# Editing a nanobody against a bacterial DUF1858 domain-containing protein

The nanobody in this study covers a patch of helix and adjoining loops on a bacterial DUF1858 domain-containing protein. The surface mixes hydrophobic side chains with acidic and basic ones.

Target sequence: MKSSRLSPQMSVADVLERWPELIPTFLEHRMACVGCSMAAFETLQDAARIYGIHPVRFLEELEAHLPPEEPSGG

Starting nanobody: QVQLQESGGGLVQAGGSLRLSCAASGSTSGLYRYGWYRQAPGKQRELVAVIRSDRTAYADSVKGRFTISRDNAKNTVYLQMDSLRPEDTAVYYCNAIDDEEDGEAYWGQGTQVTVSS

In silico complex, binder last:
């Protein structure tokens, strides 16, 4: 079973605050929601649909750019 | 098959007001998220206002001046634009999203707003 840190219902704002490394991917798609207060209102799923990207493929693309998880102190 | 038709654009002096309309027709029962976008020449398209059911959000540049609303009976979304500035000059586009799993985003053809100083 694969583990995913992203879901389609997450807001763009939360994702970019948590993982600023993903900002270039949004900019490459010319997404208008980056860096504005409305990013808290837009979900990953809806951002993909608005820009003509299949949501599953968009989440996979974002997941490929996530940094490695930090191991816990155990 | 959904069609969105914007109207209400035009030429207005700075400080003036316009109300844009976005009328949805066709298979509209699944539409749940409407957005207004604008694009000025040579710039990227920017999200201006969004409505989901009865929740709204706005770009910082228009808060307090623009209001998005929906008329449930008419399948129409409005953008009331007050205190207009020359930098609001752009083509304004309406967009809507269907709630089906493979749902599509729909766009209108745009309406020009020109704010003279």
């Amino acid at each position: 079973m694969k583990s995913s840190r992203l879901s389609p219902q997450m807001s763009v704002a939360d994702v970019l605050e948590r993982w600023p490394e993903l900002i270039p991917t949004f900019l490459e798609h010319r997404m208008a929601c980056v860096g504005c207060s409305m990013a808290a209102f837009e979900t990953l799923q809806d951002a993909a649909r608005i820009y003509g990207i299949h949501p599953v493929r968009f989440l996979e693309e974002l997941e490929a750019h996530l940094p490695p998880e930090e191991p816990s102190g155990g | 098959q959904v069609q969105l038709q914007e109207s209400g654009g035009g030429l207005v002096q700075a400080g003036g007001s316009l109300r844009l309309s976005c009328a949805a027709s066709g298979s509209t029962s699944g539409l749940y998220r409407y957005g207004w976008y604008r694009q000025a020449p040579g710039k990227q398209r920017e999200l201006v206002a969004v409505i989901r059911s009865d929740r709204t959000a706005y770009a910082d540049s228009v808060k307090g001046r623009f209001t998005i609303s929906r008329d449930n009976a008419k399948n129409t979304v409005y953008l009331q634009m007050d205190s207009l500035r020359p930098e609001d000059t752009a083509v304004y586009y309406c967009n809507a999203i269907d709630d089906e799993e493979d749902g599509e985003a729909y766009w209108g053809q745009g309406t020009q707003v020109t704010v003279s100083s």

All structures and outcomes here are computed rather than measured, with each verdict on binding drawn from a score for the predicted interface. Numbering runs sequentially along each chain and follows no antibody scheme.

At the start, the binder's CDR2 loop gathers around target F41, while binder R33 and R52 form salt bridges with target E42 and D46, respectively. CDR3 lies against target R49 and I50. Each variant is built on the template, meaning the best design so far, and every edit is in the binder.

## E104→Y

With E104→Y, the nanobody is predicted to bind more tightly. This CDR3 glutamate has no steady partner, whereas tyrosine rests against target G52 and I53. Glycine leaves its backbone exposed, which plausibly suits a flat ring. Among other shifts, binder D98 gains a salt bridge to target R49. Y104 enters the template.

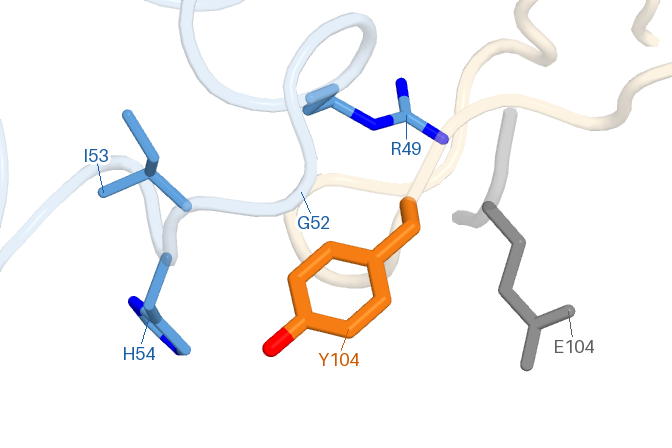
E104→Y is shown with the old side chain gray, the new one orange, and target R49, G52, I53 and H54 blue. Throughout, dashed lines are the polar contacts of just the one model drawn; only those that persist from model to model count as bonds in the text.

## R33→L and R52→T

Combining R33→L with R52→T is expected to hurt badly. In the template, both arginines pair with target E42, and binder R52 also engages target D46 and F41. The shorter, neutral replacements cannot form salt bridges, a possible reason why the variant cannot be placed reliably. The template stands.

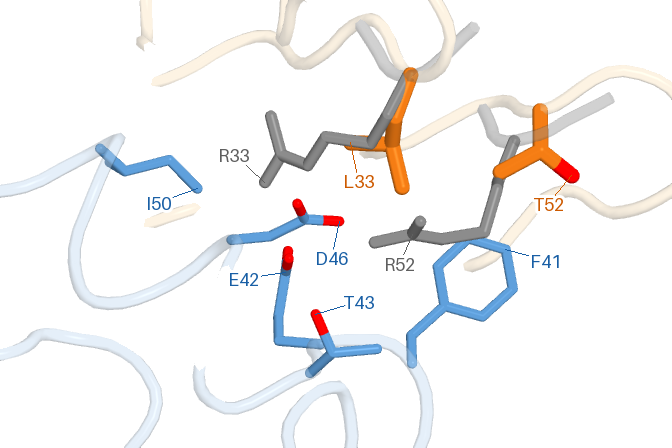
R33→L and R52→T are laid onto the template's pose near target F41, E42, D46 and I50.

## R33→P

R33→P alone is far inferior by the score and is dropped. This CDR1 arginine reaches target E42 and I50, and no dependable pose emerges with proline. The proline probably leaves that space unfilled and may also distort the loop.

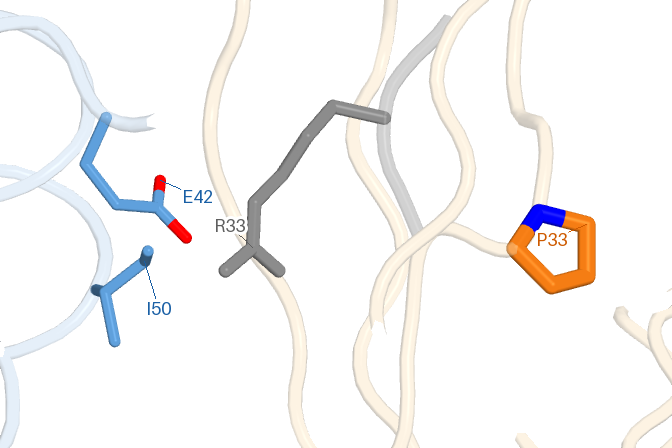
R33→P is overlaid on the template's pose beside target E42 and I50.

## E100→Q and A105→L

The variant carrying E100→Q and A105→L is predicted to bind more weakly and is set aside. Both original residues make backbone hydrogen bonds with target R49, and the alanine nestles against target I50. Leucine may crowd this close approach, but the pose is uncertain and neither edit is tested alone.

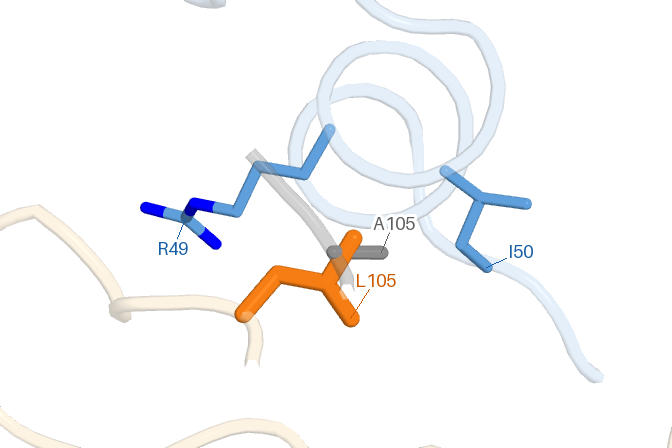
A105→L appears with target R49 and I50.

## Y58→V and I97→L

Together, Y58→V and I97→L are expected to help. Binder position 58 still only grazes target S37 and M38, and leucine meets target D46, R49 and I50 just as isoleucine does. These contacts do not explain the gain, although hydrogen bonds appear from binder Y32 to target R49 and from binder D60 to target S37. Both edits carry forward.

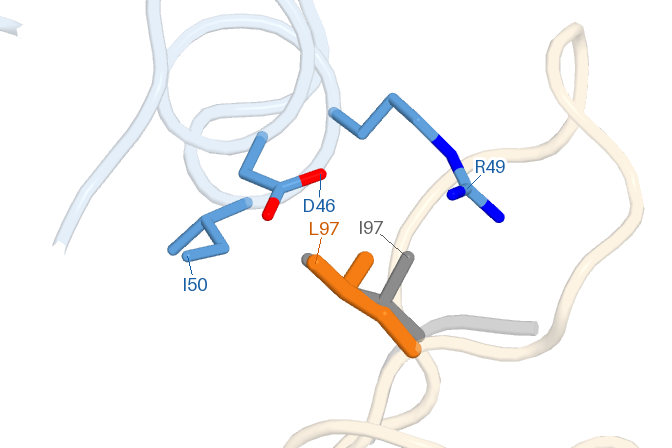
I97→L is drawn among target D46, R49 and I50.

## N95→I and G103→S

N95→I with G103→S is inferior by the score. Locally the CDR3 changes look attractive: isoleucine makes fuller contact with target I50, and serine adds a hydrogen bond to target R49. However, binder Y32, R33 and R52 lose their links to target R49, I50 and E42, respectively, which may outweigh the additions. Neither edit is kept.

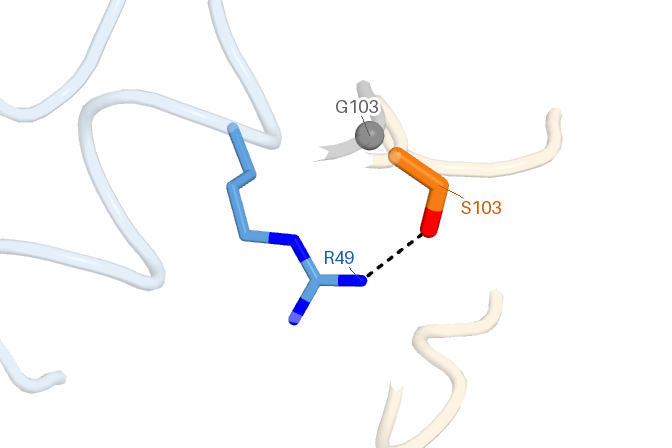
G103→S is shown next to target R49.

## R55→N and Y104→T

Weaker binding is predicted for R55→N plus Y104→T, so the template stays. Asparagine preserves the contact with target F41, but threonine gives up the tyrosine's hold on target G52 and I53. The missing ring is a plausible cause, though the pair does not isolate it.

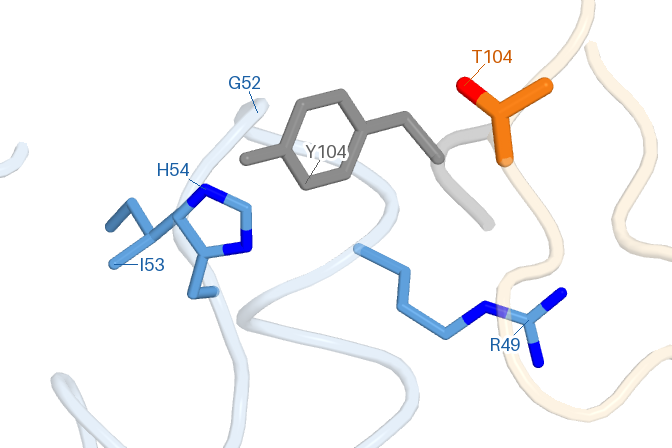
Y104→T is seen with target R49, G52, I53 and H54.

## Y104→H

On its own, Y104→H is expected to hurt. Histidine fails to settle on target G52 and I53, and binder D98 loses its salt bridge to target R49. A smaller, more polar ring seems a poor substitute, and tyrosine remains.

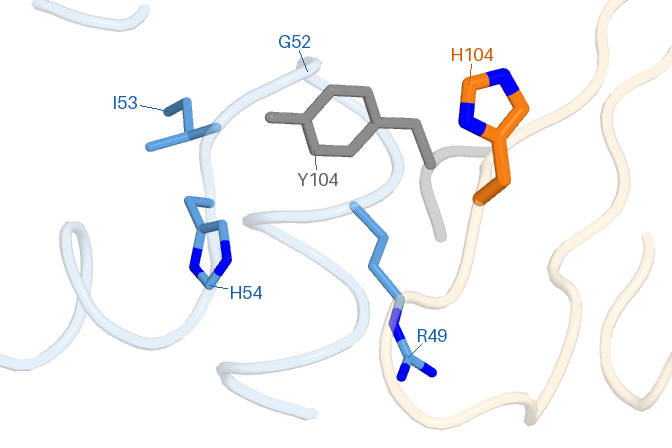
Y104→H is pictured alongside target R49, G52, I53 and H54.

## R33→K and L97→D

R33→K and L97→D give a variant predicted to bind far more weakly. It has no trustworthy pose and is discarded. Lysine retains the charge that pairs with target E42, but aspartate puts a negative charge where leucine touches target D46, R49 and I50. Burying an acid near another acid could be costly, although either edit may contribute.

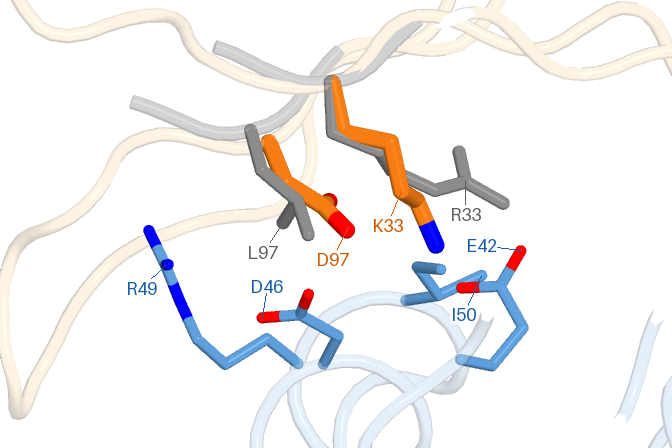
R33→K and L97→D are placed on the template's pose with target E42, D46, R49 and I50.

## R33→W and E100→D

The pairing of R33→W and E100→D is superior by the score and becomes the template. Tryptophan gives up the salt bridge but spreads across target F41, E42 and I50, while aspartate keeps the backbone hydrogen bond to target R49. Credit cannot be divided, yet binder position 33 evidently can do without a positive charge, perhaps because a broad ring fills the space.

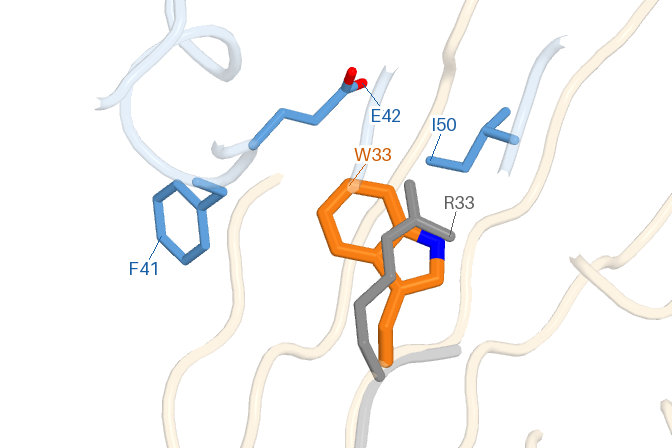
R33→W is displayed with target F41, E42 and I50.

## V58→Y and Y104→P

V58→Y with Y104→P is expected to hurt greatly. The restored CDR2 tyrosine, like valine, only brushes target S37 and M38. Proline leaves target G52 and I53 and merely skims target R49, which suggests that the trouble lies in CDR3. Both edits are dropped.

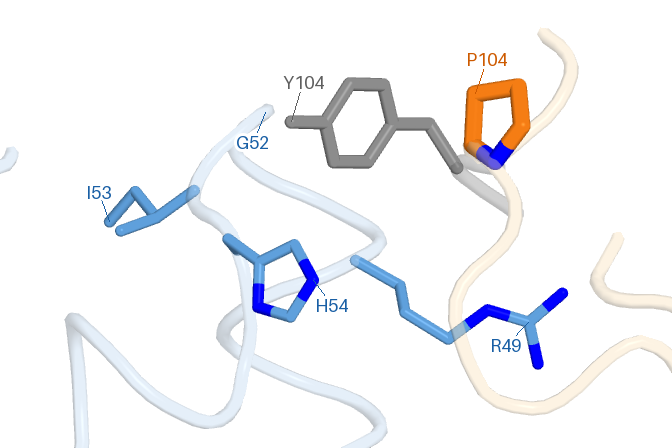
Y104→P appears near target R49, G52, I53 and H54.

## D102→Y

D102→Y leaves predicted binding about the same. The CDR3 aspartate has no lasting contact, and tyrosine reaches target H54 and P55. That added contact brings no clear benefit, so the template keeps D102.

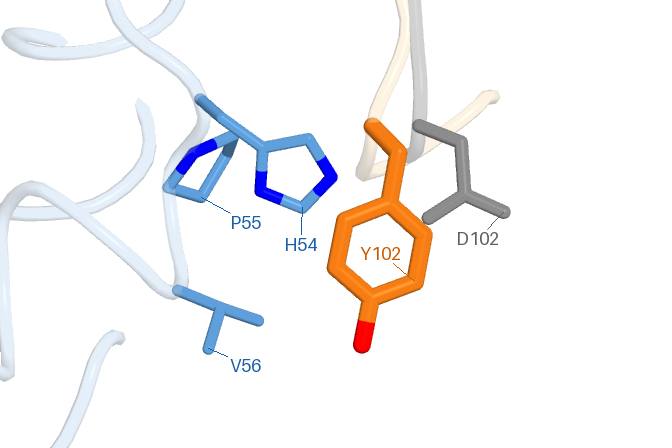
D102→Y is drawn beside target H54, P55 and V56.

## V58→P and G103→D

By the score, V58→P plus G103→D is far inferior and goes no further. The valine hardly meets the target, whereas the glycine makes a backbone hydrogen bond with target R49. Adding proline and removing glycine both restrict the backbone, but without a reliable pose this explanation is tentative.

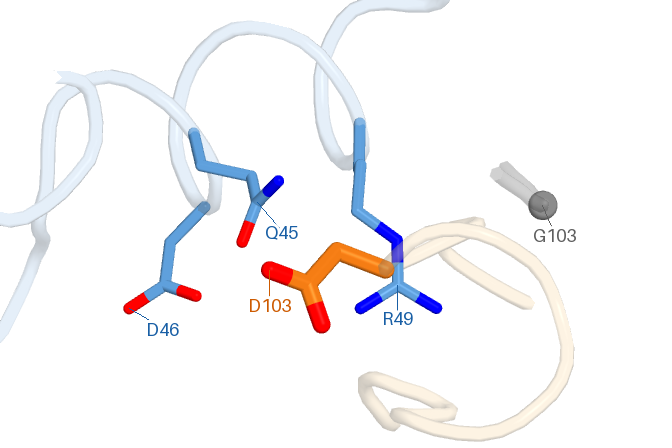
G103→D is superimposed on the template's pose near target Q45, D46 and R49.

## D100→S and D102→Y

Tighter binding is predicted when D100→S accompanies D102→Y. Serine keeps the backbone hydrogen bond to target R49 and adds one through its hydroxyl, while tyrosine lies across target H54, P55 and V56. Since D102→Y alone is neutral on the same template, the serine appears to make the difference, by itself or in concert with the ring. Both join the template.

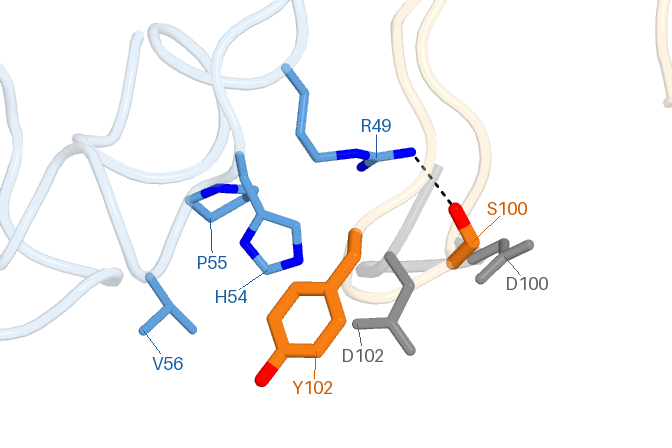
D100→S and D102→Y are shown with target R49, H54, P55 and V56.

## T56→S and A59→I

The CDR2 edits T56→S and A59→I are expected to hurt severely and are not kept. Serine, like threonine, scarcely reaches target F41, and isoleucine makes more contact with target M38 than alanine does. The contacts do not account for so large a drop.

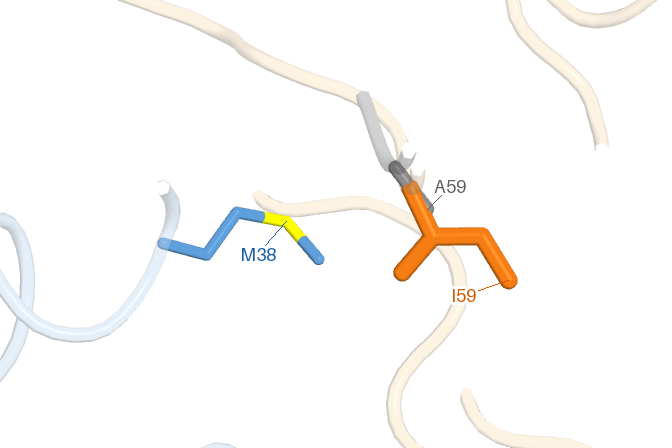
A59→I is pictured beside target M38.

## A59→Q and Y102→K

A59→Q with Y102→K scores about level with the template, which stays. Glutamine leans on target M38, and binder L47 gains a backbone hydrogen bond with target A32. Meanwhile lysine lets go of target H54, P55 and V56, and binder S100 loses its bonds to target R49. The gains and losses may cancel.

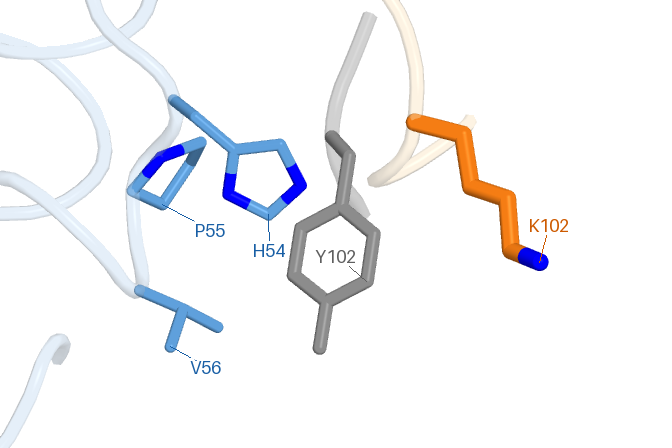
Y102→K is seen with target H54, P55 and V56.

## L97→I and Y104→N

With L97→I and Y104→N, the nanobody is predicted to bind much more weakly. No convincing pose emerges, and the variant is dropped. Isoleucine fits against target D46, R49 and I50 in an earlier template, so suspicion falls more on removing the ring from target G52 and I53.

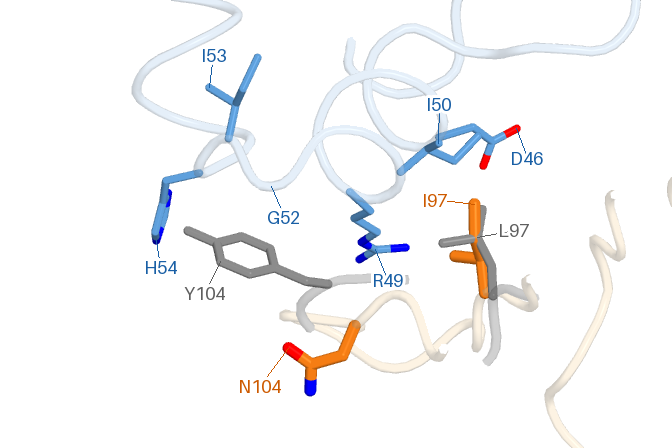
L97→I and Y104→N appear among target D46, R49, I50, G52 and I53.

## G103→Y and Y104→T

G103→Y combined with Y104→T is far inferior by the score. The new tyrosine reaches target H54 and P55, and threonine makes a backbone hydrogen bond with target R49. However, the ring on target G52 and I53 is gone, as are the bonds from binder S100 to target R49 and from binder E101 to target Q45. A tyrosine next door apparently cannot compensate, and the template holds.

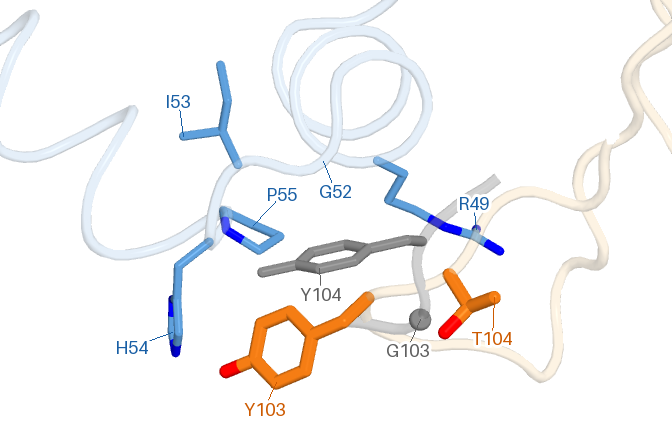
G103→Y and Y104→T are drawn with target R49, G52, I53, H54 and P55.

## The resulting design

The best design carries R33→W, Y58→V, I97→L, E100→S, D102→Y and E104→Y. Its interface is modelled with confidence, and it is predicted to bind far more tightly than the starting nanobody.

Final sequence: QVQLQESGGGLVQAGGSLRLSCAASGSTSGLYWYGWYRQAPGKQRELVAVIRSDRTAVADSVKGRFTISRDNAKNTVYLQMDSLRPEDTAVYYCNALDDSEYGYAYWGQGTQVTVSS

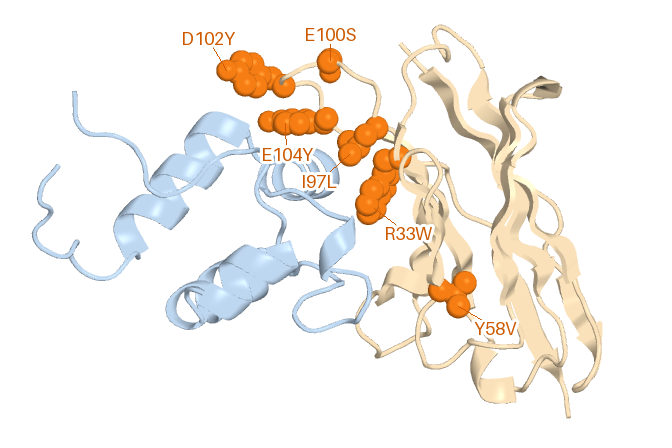
The whole final complex shows the target in pale blue, the binder in pale orange, and the side chains that differ from the start as orange spheres.

## What this target wants from a binder

The predictions favor broad coverage of target M38, F41 and I50. Binder L47, V50 and A57 supply aliphatic surface around the methionine, W33 spans the phenylalanine and isoleucine, and L97 and W107 also cover that isoleucine. The favored designs have a large side chain at binder position 33, a branched hydrophobic one at 97, and an arginine at 52 paired with target D46.

Target R49 is the polar hub, held by the CDR3 backbone, the charge of binder D98 and the hydroxyls of binder Y32 and S100. Beside it, the predictions favor tyrosine at binder position 104, over target G52 and I53. This is the best-supported choice, since it helps alone and every variant that replaces it scores lower. Tyrosine at binder position 102 widens the footprint but seems less important.

The predictions argue against proline at binder position 33 and against losing Y104. More tentatively, because the evidence comes from paired edits, they discourage an acid at binder position 97, a short neutral residue at 52, and larger replacements for G103 or A105. They favor extending the interface only where the ring at 104 and the network around target R49 are preserved.